The target is a thioredoxin family protein from Pseudomonadota, and the binder is an antibody Fv, whose heavy and light variable chains are called HC and LC here.

Target: MLCFNSLAESDFHHELAASTGPVLVMFGAPGCGTCRKVEKLLPQAVAGLVTGLYKVDVQQSMGLARAYEVFHLPALFLFVDGRYHAAIESEVTAVKMQQALEQALAAPPQDEP

Starting binder, HC then LC: VH: EVQLQQSGAELVKPGASVKLSCTASGFSITEVFLHWVKQRPEKGLEWIGRILASLGRTKYDPKFQDKATITADTSSNTAYLQLSSLTSEDTAVYYCAGYELSFKVYWGQGTTLTVSS VL: DIQMTQSPASLSASVGETVTITCRASGNIAYRLAWYQQKQGKSPQLLVYNADELADGVPSRFSGSGSGTQYSLKINSLQPEDFGSYYCQHVSLIKDTFGGGTKLEIK

In silico complex, binder last:
């Protein structure tokens, strides 16, 4: 079962650069109700679709949230082999996440914000 | 305490340009994404674009790409909306809005722009 | 681009009634929808974010719902201060899109 690994400004780039395959990074906050719902649902919804899950608490890493132009929570970003690939805006169900990830992976990487 | 204060009403002629301002007090403009919104009397709200002042990065609705320029001056805590080649279709109230990550949205009071011969 | 179709365009209701305003998106927006209230002569104010989360200070008689392409704002037990215009907004990393608005008149 996938588990979230926390990232902060100090280790974000290093940890992601070491990752392989498709991974998802969630930006959220403890006081965000939707963020808590997504955090509970995402591991099961993307099981077998990604090799890792990461979360960034924007209250602890506001500079990082600004760098990725995060202004609405939660925000999901797909990284592939340590490189930014796409922003993912999908309902968190197995079917919808599979469709969104397949579509994103079939397209070229987006420009990193 | 927390406030976005917009510049006063403008009456301008077609073909001119105008620069509207939006000044934050009680917070730094670098703490929000600052958005500009147009409202014509019968057309509702239209999103123009936004700026992330800390990095100077902007995004626009394509229909405003050649009409609007959004800038910010962090030293004066002020964002600007410049509108060019004004026509009667630009007559509207223009709002600035600051979106905070904690799901708070701060709105300015609006600036009325009238484009008339 | 995602287009937002809001209905009805206008609505009259009595104090104490329950009303529902709808927004239909031209494509799946995955809960990324906000609702705003704008009283005449005033700036908009946020009511709901993420489709169903109430903003701070918003009375519990307001509720949002929906998924996929169809979303609703429900106002239970309508009060005199609820008249005004209501707008839905699709919020995305690329751009924001407002619905056409609903004017709510209280009788």
């Amino acid at each position: 079962m996938l588990c979230f690994n926390s990232l902060a400004e100090s280790d974000f780039h290093h940890e992601l650069a070491a990752s392989t395959g498709p991974v998802l990074v969630m930006f959220g906050a403890p006081g965000c109700g939707t963020c808590r719902k997504v955090e509970k649902l995402l591991p099961q919804a993307v099981a077998g679709l990604v090799t890792g899950l990461y979360k960034v608490d924007v209250q602890q890493s506001m500079g990082l949230a600004r760098a990725y132009e995060v202004f609405h929570l939660p925000a999901l970003f797909l990284f592939v082999d340590g490189r930014y690939h796409a922003a993912i805006e999908s309902e968190v169900t197995a079917v919808k996440m599979q469709q969104a990830l397949e579509q994103a992976l079939a397209a070229p990487p987006q420009d990193e914000p | 305490e927390v406030q976005l204060q917009q510049s006063g009403a403008e009456l301008v002629k077609p073909g001119a340009s105008v620069k509207l301002s939006c000044t934050a007090s009680g917070f730094s403009i670098t703490e929000v994404f600052l958005h500009w919104v147009k409202q014509r009397p019968e057309k509702g709200l239209e999103w123009i674009g936004r700026i992330l002042a800390s990095l100077g990065r902007t995004k626009y609705d394509p229909k405003f790409q050649d009409k609007a320029t959004i800038t910010a001056d962090t030293s004066s805590n002020t964002a600007y909306l410049q509108l060019s080649s004004l026509t009667s279709e630009d007559t509207a109230v223009y709002y600035c809005a600051g979106y905070e990550l904690s799901f708070k949205v701060y709105w300015g009071q609006g600036t009325t722009l009238t484009v008339s011969s | 681009d995602i287009q937002m179709t809001q209905s009805p365009a206008s609505l009259s209701a009595s104090v104490g009634e329950t009303v529902t305003i709808t927004c239909r998106a031209s494509g799946n927006i995955a809960y990324r929808l906000a609702w705003y209230q704008q009283k005449q002569g005033k700036s908009p104010q946020l009511l709901v974010y993420n489709a169903d989360e109430l903003a701070d200070g918003v009375p519990s008689r307001f509720s949002g719902s929906g998924s996929g392409t169809q979303y609703s704002l429900k106002i239970n037990s309508l009060q005199p201060e609820d008249f005004g215009s209501y707008y839905c907004q699709h919020v995305s990393l690329i751009k924001d899109t407002f619905g056409g608005g609903t004017k709510l008149e209280i009788k």

Numbering runs sequentially along each chain as shown, so it follows no antibody numbering scheme. Structures and outcomes alike are computed predictions of interface quality, and no experiment stands behind them.

The family is known for a redox-active CXXC motif, here target C32 to C35, and the modelled Fv sits over its edge. HC covers the loop around target E69, V70 and F71: F33 lies against all three, R50 and R57 form salt bridges with E69, and L101 and F103 add greasy contacts, F103 reaching C32 and L73. LC takes the other side. Its Y31, N50 and E53 gather around target G33, T34, L73 and P74, D52 pairs with K37, and R32 pairs with E89. V91 rests on F71 and H72, while the backbone of L93 hydrogen-bonds to E89.

## Round 1: HC E31P, LC S92T

HC E31, in CDR-H1, lightly touches target R66. LC S92, in CDR-L3, makes slight contact with target F71 and E89. Proline replaces the first and threonine the second.

The result is a large predicted loss, so the starting design stays the parent. The model offers no reliable placement for either new side chain. Losing a negative charge near R66 may contribute, but such slight contacts don't explain a drop this size.

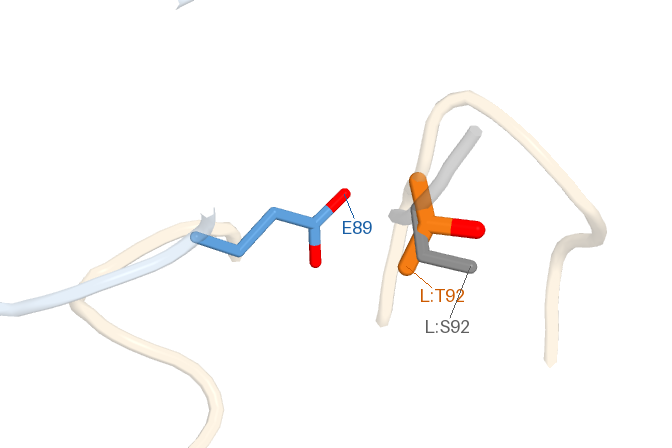
Close-up of LC S92T near target E89, with the old side chain in gray, the new one in orange and the target in blue. The close-ups each come from a single predicted structure, whose polar contacts are dashed; the text counts only contacts that most of the models share.

## Round 2: HC E31K, HC F33Y, HC R50D

All three mutations are in HC. E31 is the light neighbor of target R66, F33 packs against target E69, V70 and F71, and R50, in CDR-H2, pairs with E69 while lying on F71.

This is again a large predicted loss, and the parent is unchanged. The new contacts can't be read with confidence. The likeliest problem is charge: R50D puts an acid where a base faced target E69. The mutations came together, though, so the blame can't be assigned.

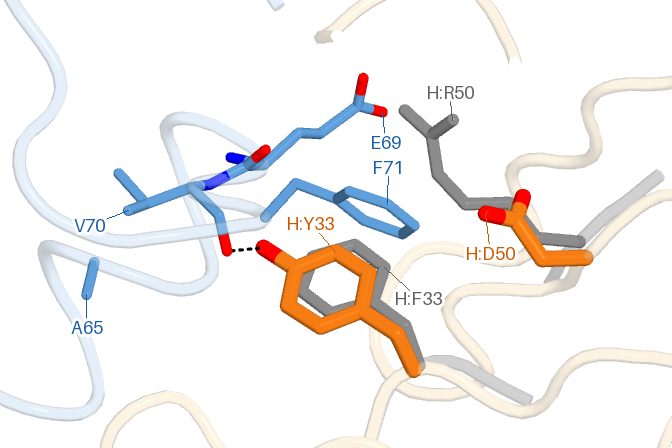
Close-up of HC F33Y and HC R50D with target A65, E69, V70 and F71.

## Round 3: LC N28Y, LC E53V

LC N28, in CDR-L1, grazes target E91 and K96. LC E53, in CDR-L2, does more: it packs on target G33 and hydrogen-bonds to T34, through both that residue's side chain and its backbone.

The prediction falls a long way, and neither mutation is kept. No dependable interface emerges to compare. Valine can't replace the hydrogen bonds of E53, which is a plausible cause, but N28Y may share it.

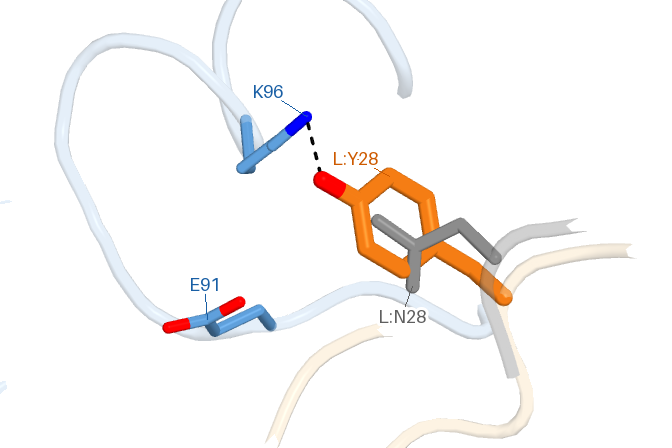
Close-up of LC N28Y with target E91 and K96.

## Round 4: HC S54G, LC N50V, LC E53D

HC S54, in CDR-H2, lightly touches target R66. LC N50 packs on and hydrogen-bonds to target T34, and its side chain also bonds to the backbone of L73. E53, with its contacts to G33 and T34, becomes the shorter aspartate.

Another large predicted loss leaves the parent as it was. The new arrangement is too uncertain to interpret. Valine has no polar group to replace the hydrogen bonds of N50, so that swap is a reasonable suspect, though not an isolated one.

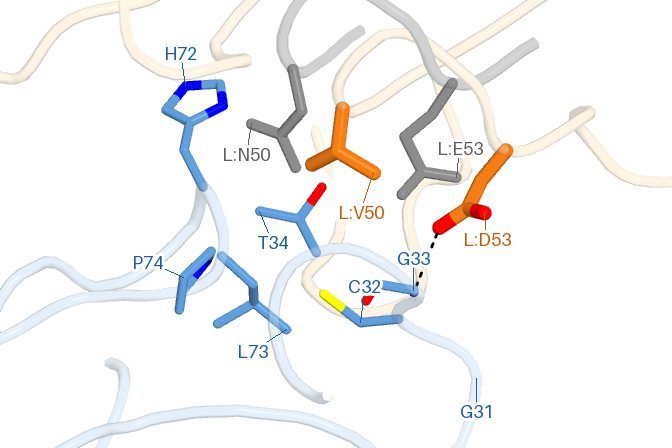
Close-up of LC E53D and LC N50V with target G31, C32, G33, T34, H72, L73 and P74.

## Round 5: HC F33D, LC L93Y

HC F33 still packs on target E69, V70 and F71, and here it becomes an acid. LC L93, in CDR-L3, holds target E89 through its backbone, and its side chain becomes a tyrosine.

The pair brings a predicted gain and becomes the new parent. D33 keeps only F71. Y93 retains the backbone bond to E89, packs on E69, F77 and A87, and hydrogen-bonds to the backbone of Y68. Elsewhere, HC K59 pairs with E69 and HC Y99 reaches H72, while LC V91 leaves F71. The larger, aromatic Y93 probably fills more of this surface, but the share owed to D33 is unknown.

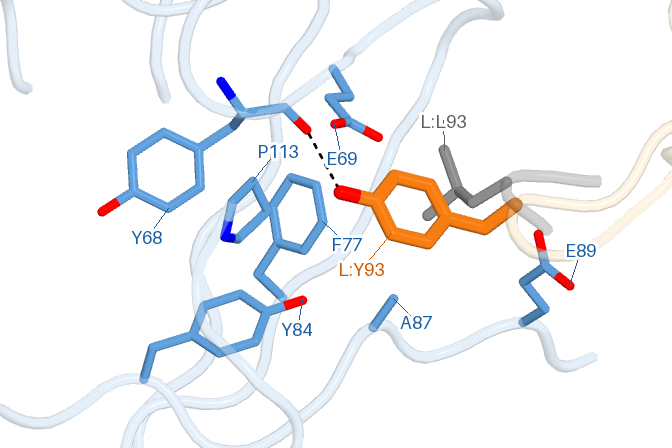
Close-up of LC L93Y with target Y68, E69, F77, Y84, A87, E89 and P113.

## Round 6: HC D33E, HC L52V, LC R32A

HC D33 rests on target F71, and HC L52, in CDR-H2, packs on E69 and F71. LC R32, in CDR-L1, pairs with target E89 and hydrogen-bonds to the backbone of P74.

A large predicted loss follows, and the parent holds. E33 keeps F71 and adds a hydrogen bond to H72, and V52 keeps both of its neighbors. A32 has no lasting contact with the target, and the K59 salt bridge to E69 goes too. Losing the positive charge beside E89 is the most visible change, though the three mutations remain tangled.

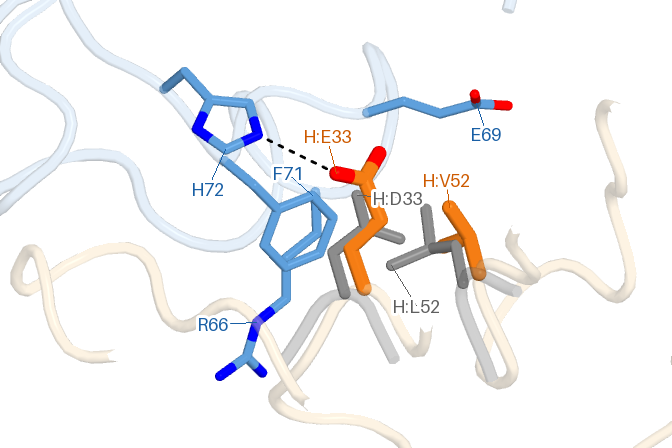
Close-up of HC L52V and HC D33E with target R66, E69, F71 and H72.

## Round 7: HC L52N, HC E100D, HC F103N

HC L52 packs on target E69 and F71. In CDR-H3, E100 has no steady contact, while F103 packs on target C32 and L73.

The three together give a predicted gain and are carried forward. N52 hydrogen-bonds to E69 and to the backbone of R66. N103 only brushes H72 and L73, and D100 lightly meets F71. HC R57 loses its salt bridge with E69. A polar side chain at position 52 seems to suit these charged neighbors, but nothing here separates its effect from the CDR-H3 changes.

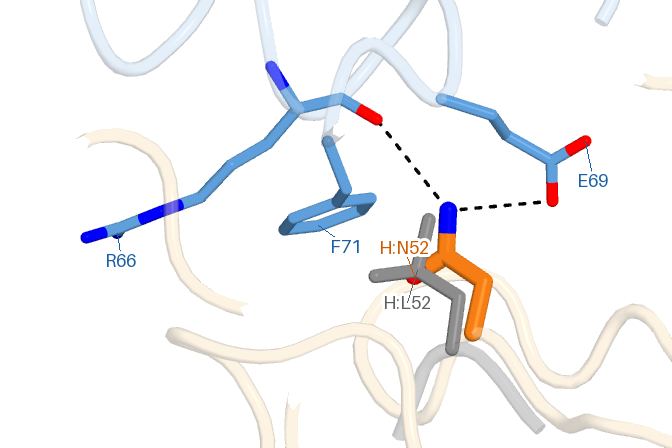
Close-up of HC L52N with target R66, E69 and F71.

## Round 8: LC E53G

This mutation stands alone. LC E53 packs on target G33 and hydrogen-bonds to T34 and to the backbones of G33 and T34.

It costs the design a predicted loss, so E53 stays. G53 makes no steady contact with the target. New contacts from HC L101 to V58 and V70, and from LC S92 to E89, don't make up for it. Glycine has no side chain to take over the polar work of E53, which probably accounts for the drop.

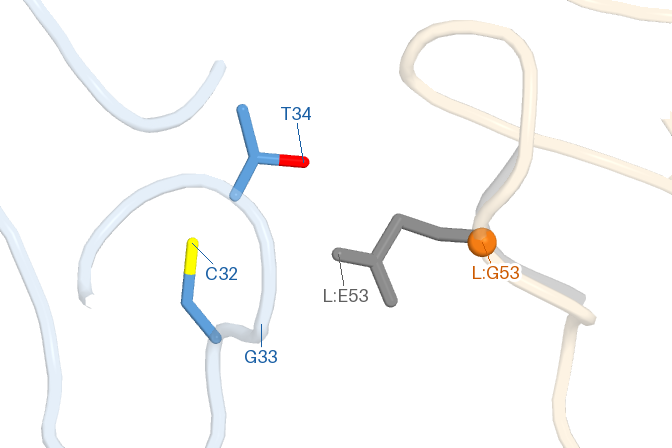
Close-up of LC E53G with target C32, G33 and T34.

## Round 9: HC N52S

HC N52 packs on target E69 and hydrogen-bonds to it and to the backbone of R66. Serine is also polar, but smaller.

The prediction is essentially level, and the parent keeps N52. S52 still packs on E69 but makes neither hydrogen bond. HC L101 picks up V70, and LC S92 bonds to E89. Those contacts may offset the missing ones, so the bonds of N52 look helpful rather than decisive.

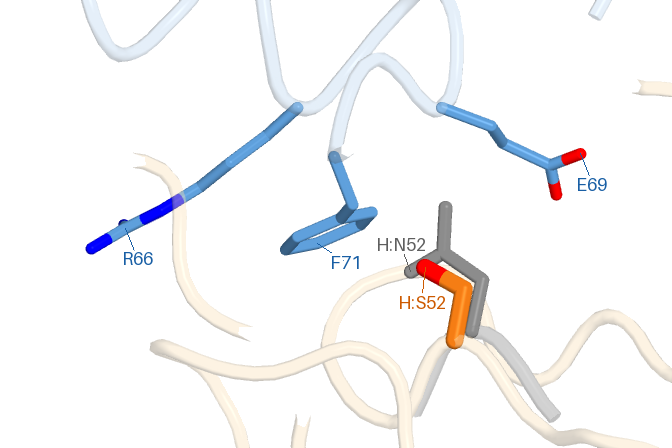
Close-up of HC N52S with target R66, E69 and F71.

## Round 10: HC V32F, HC N52K

HC V32, in CDR-H1, lightly touches target F71. N52 again starts with its hydrogen bonds to target E69 and the R66 backbone.

The outcome is a predicted loss, and neither mutation is adopted. F32 finds no steady partner, and K52 packs on E69 without the hydrogen bonds. HC R57 regains its salt bridge with E69, but HC Y99 loses H72. Lysine brings positive charge close to R66, a possible drawback, although the bulkier F32 could matter as much.

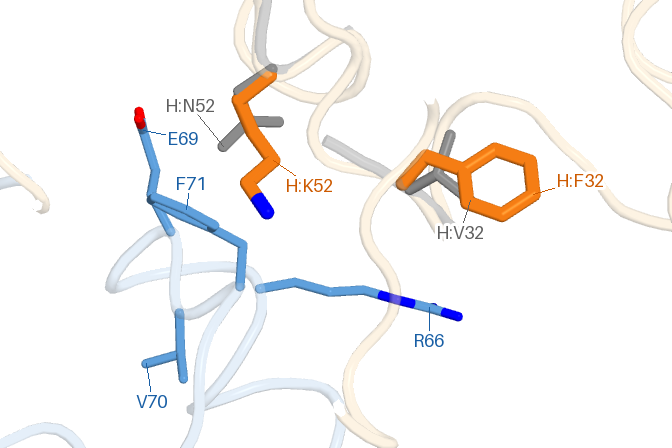
Close-up of HC N52K and HC V32F with target R66, E69, V70 and F71.

## Round 11: HC R57V

HC R57, in CDR-H2, packs on target E69 and P113 and hydrogen-bonds to the backbone of P113. Valine is shorter and uncharged.

This single mutation produces a large predicted loss and is dropped. V57 still packs on E69 but loses P113, and HC N52 no longer packs on E69. A greasy side chain can't answer the charge of E69, which is the likely weakness.

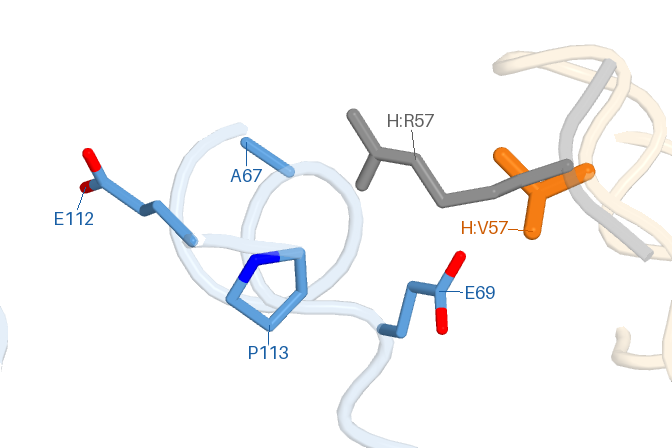
Close-up of HC R57V with target A67, E69, E112 and P113.

## Round 12: HC Y99H, LC N50Y, LC Y93F

HC Y99, in CDR-H3, packs on target H72. LC N50 packs on T34 and bonds to the backbone of L73. LC Y93 packs on E69, F77 and A87, and its backbone holds E89.

Together they bring a large predicted loss, and the parent stands. H99 keeps H72 and adds a hydrogen bond, and F93 keeps most of its surroundings. Y50 packs on T34 and P74 but loses the bond to L73, while LC Y31 lets go of both T34 and P74. The bulk of Y50 may crowd Y31 out, though the other two changes aren't cleared.

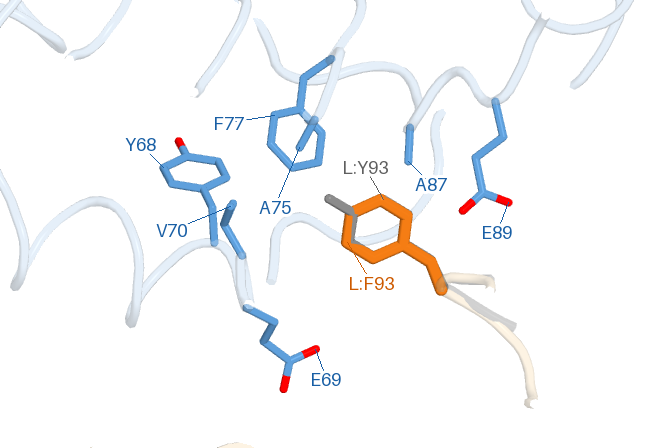
Close-up of LC Y93F with target Y68, E69, V70, A75, F77, A87 and E89.

## Round 13: LC Y31Q, LC E53D, LC S92D

LC Y31, in CDR-L1, packs on target T34, V38 and P74. E53 holds G33 and T34, and S92 lightly touches E89.

The trio yields a predicted loss and isn't kept. Q31 turns to E91, and D92 has no steady contact. D53 retains the hydrogen bonds to T34. New salt bridges from HC D33 to R66 and HC R57 to E69 don't rescue the design. Losing the aromatic ring at 31 is a fair explanation, but an unproven one.

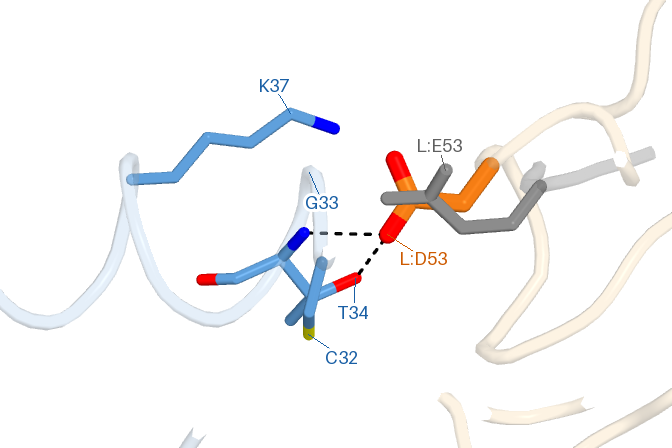
Close-up of LC E53D with target C32, G33, T34 and K37.

## Round 14: HC R57H, LC D96S

HC R57 again begins on target E69 and P113. LC D96, in CDR-L3, has no steady contact with the target.

The result is a predicted gain, and both mutations enter the parent. H57 gives up P113 but hydrogen-bonds to E69 and packs on it. S96 is as detached as D96 was. HC N103 now packs on L73 and bonds to its backbone, and HC L101 returns to V70. Histidine stays polar beside E69, where valine couldn't, which may be why it is tolerated; D96S could still contribute indirectly.

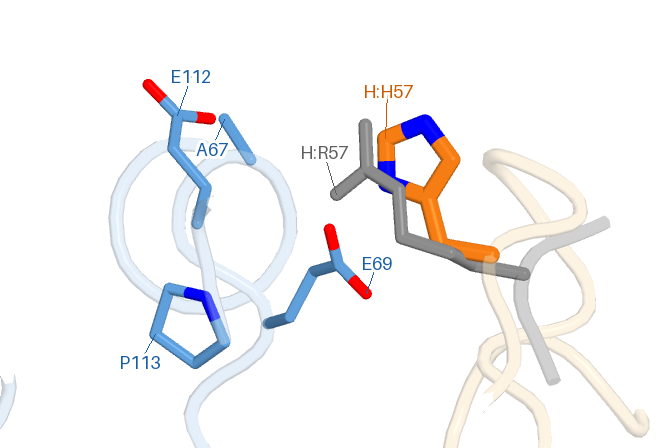
Close-up of HC R57H with target A67, E69, E112 and P113.

## Round 15: LC Y93L

In this parent, LC Y93 packs on target V70, F71 and A75. Its side chain bonds to the backbones of F71 and H72, and its own backbone bonds to E89. The mutation restores the original leucine.

No real change is predicted, so Y93 remains. L93 packs on F71 and F77 and keeps the backbone bond to E89. Leucine is greasy enough to cover much of the same patch, which may explain the tie.

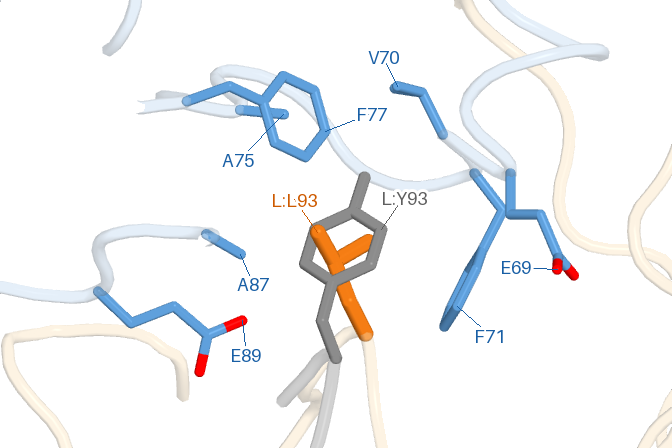
Close-up of LC Y93L with target E69, V70, F71, A75, F77, A87 and E89.

## Round 16: LC N50L

LC N50 packs on target T34 and hydrogen-bonds to H72 and to the backbone of L73. Leucine is similar in size but not polar.

On its own, the mutation gives a predicted loss, and N50 stays. L50 keeps only T34. Contacts also shift across HC, with R50 and H35 leaving F71. The missing hydrogen bonds are the simplest explanation.

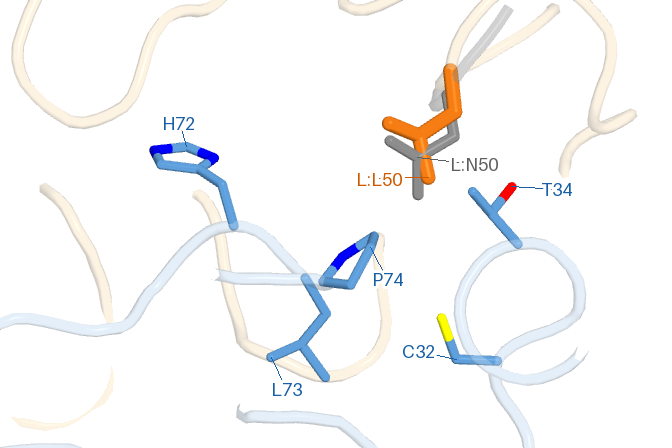
Close-up of LC N50L with target C32, T34, H72, L73 and P74.

## Round 17: HC D33S, LC R32I, LC Y93K

HC D33 packs on target F71. LC R32 packs on E89 and bonds to the backbone of I88. Y93 holds the strand and loop around F71 and A75.

The prediction drops sharply, and the parent is retained. S33 keeps F71 and I32 keeps E89, but without charge. K93 packs on F77 and A87 and bonds to the backbone of Y68, while its own backbone bond to E89 disappears. Removing the positive charge of R32 near E89 may hurt, as it may have with alanine, but no single change can be blamed.

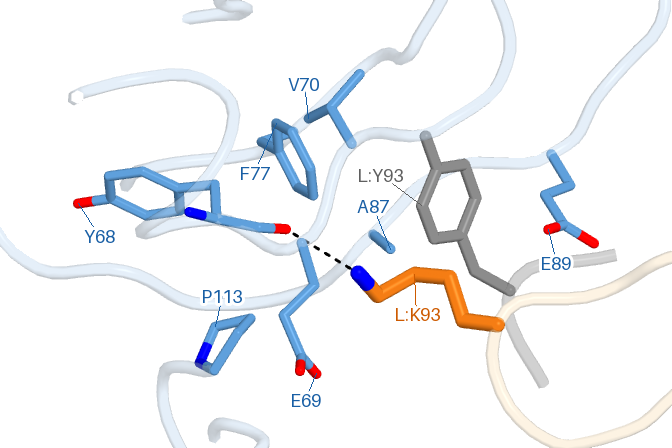
Close-up of LC Y93K with target Y68, E69, V70, F77, A87, E89 and P113.

## Round 18: LC V91I

LC V91, in CDR-L3, packs on target H72. Isoleucine is slightly larger and just as greasy.

This lone mutation earns a predicted gain and joins the parent. I91 packs on both F71 and H72. The added bulk probably covers more of the greasy surface.

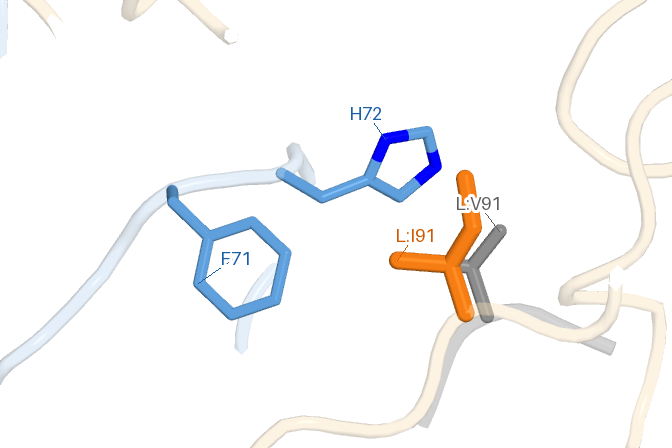
Close-up of LC V91I with target F71 and H72.

## The final design and what the target wants

The parent after V91I is the overall best, with a large predicted gain over the start and a confidently modelled interface. It carries HC F33D, L52N, R57H, E100D and F103N, and LC V91I, L93Y and D96S.

Final binder, HC then LC: VH: EVQLQQSGAELVKPGASVKLSCTASGFSITEVDLHWVKQRPEKGLEWIGRINASLGHTKYDPKFQDKATITADTSSNTAYLQLSSLTSEDTAVYYCAGYDLSNKVYWGQGTTLTVSS VL: DIQMTQSPASLSASVGETVTITCRASGNIAYRLAWYQQKQGKSPQLLVYNADELADGVPSRFSGSGSGTQYSLKINSLQPEDFGSYYCQHISYIKSTFGGGTKLEIK

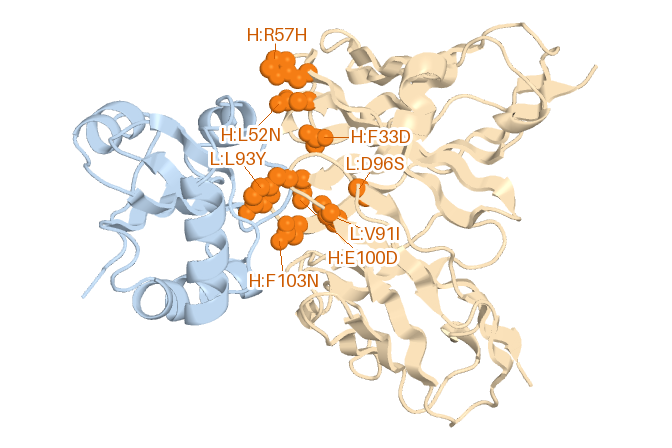
The whole final complex, with the target in pale blue, the binder in pale orange and the side chains that differ from the start as orange spheres.

The predictions favor a binder that treats this site as a greasy strip with polar edges. Along the strip, around target F71 and H72, LC 91 wants a compact greasy side chain, and isoleucine beats valine in a direct comparison. LC 93 accepts tyrosine or leucine about equally in a later parent; lysine and phenylalanine appear only in losing combinations.

Near target G33, T34 and L73, LC 50 and 53 need polar side chains that can hydrogen-bond. Leucine at 50 and glycine at 53 each lose on their own. Keeping an aromatic at LC 31 and arginine at LC 32, beside E89, looks prudent, but the replacements there were never tested alone.

Around target E69, HC 57 should stay polar: valine fails alone, while histidine arrives in a winning pair. HC 52 takes asparagine or serine equally well, and lysine is doubtful. Arginine at HC 50 pairs with E69, so an acid there is best avoided, though that too was tested only in company. HC D33 is the puzzle. It belongs to the best design yet sits close to the like-charged E69, and its contacts don't show why it should help.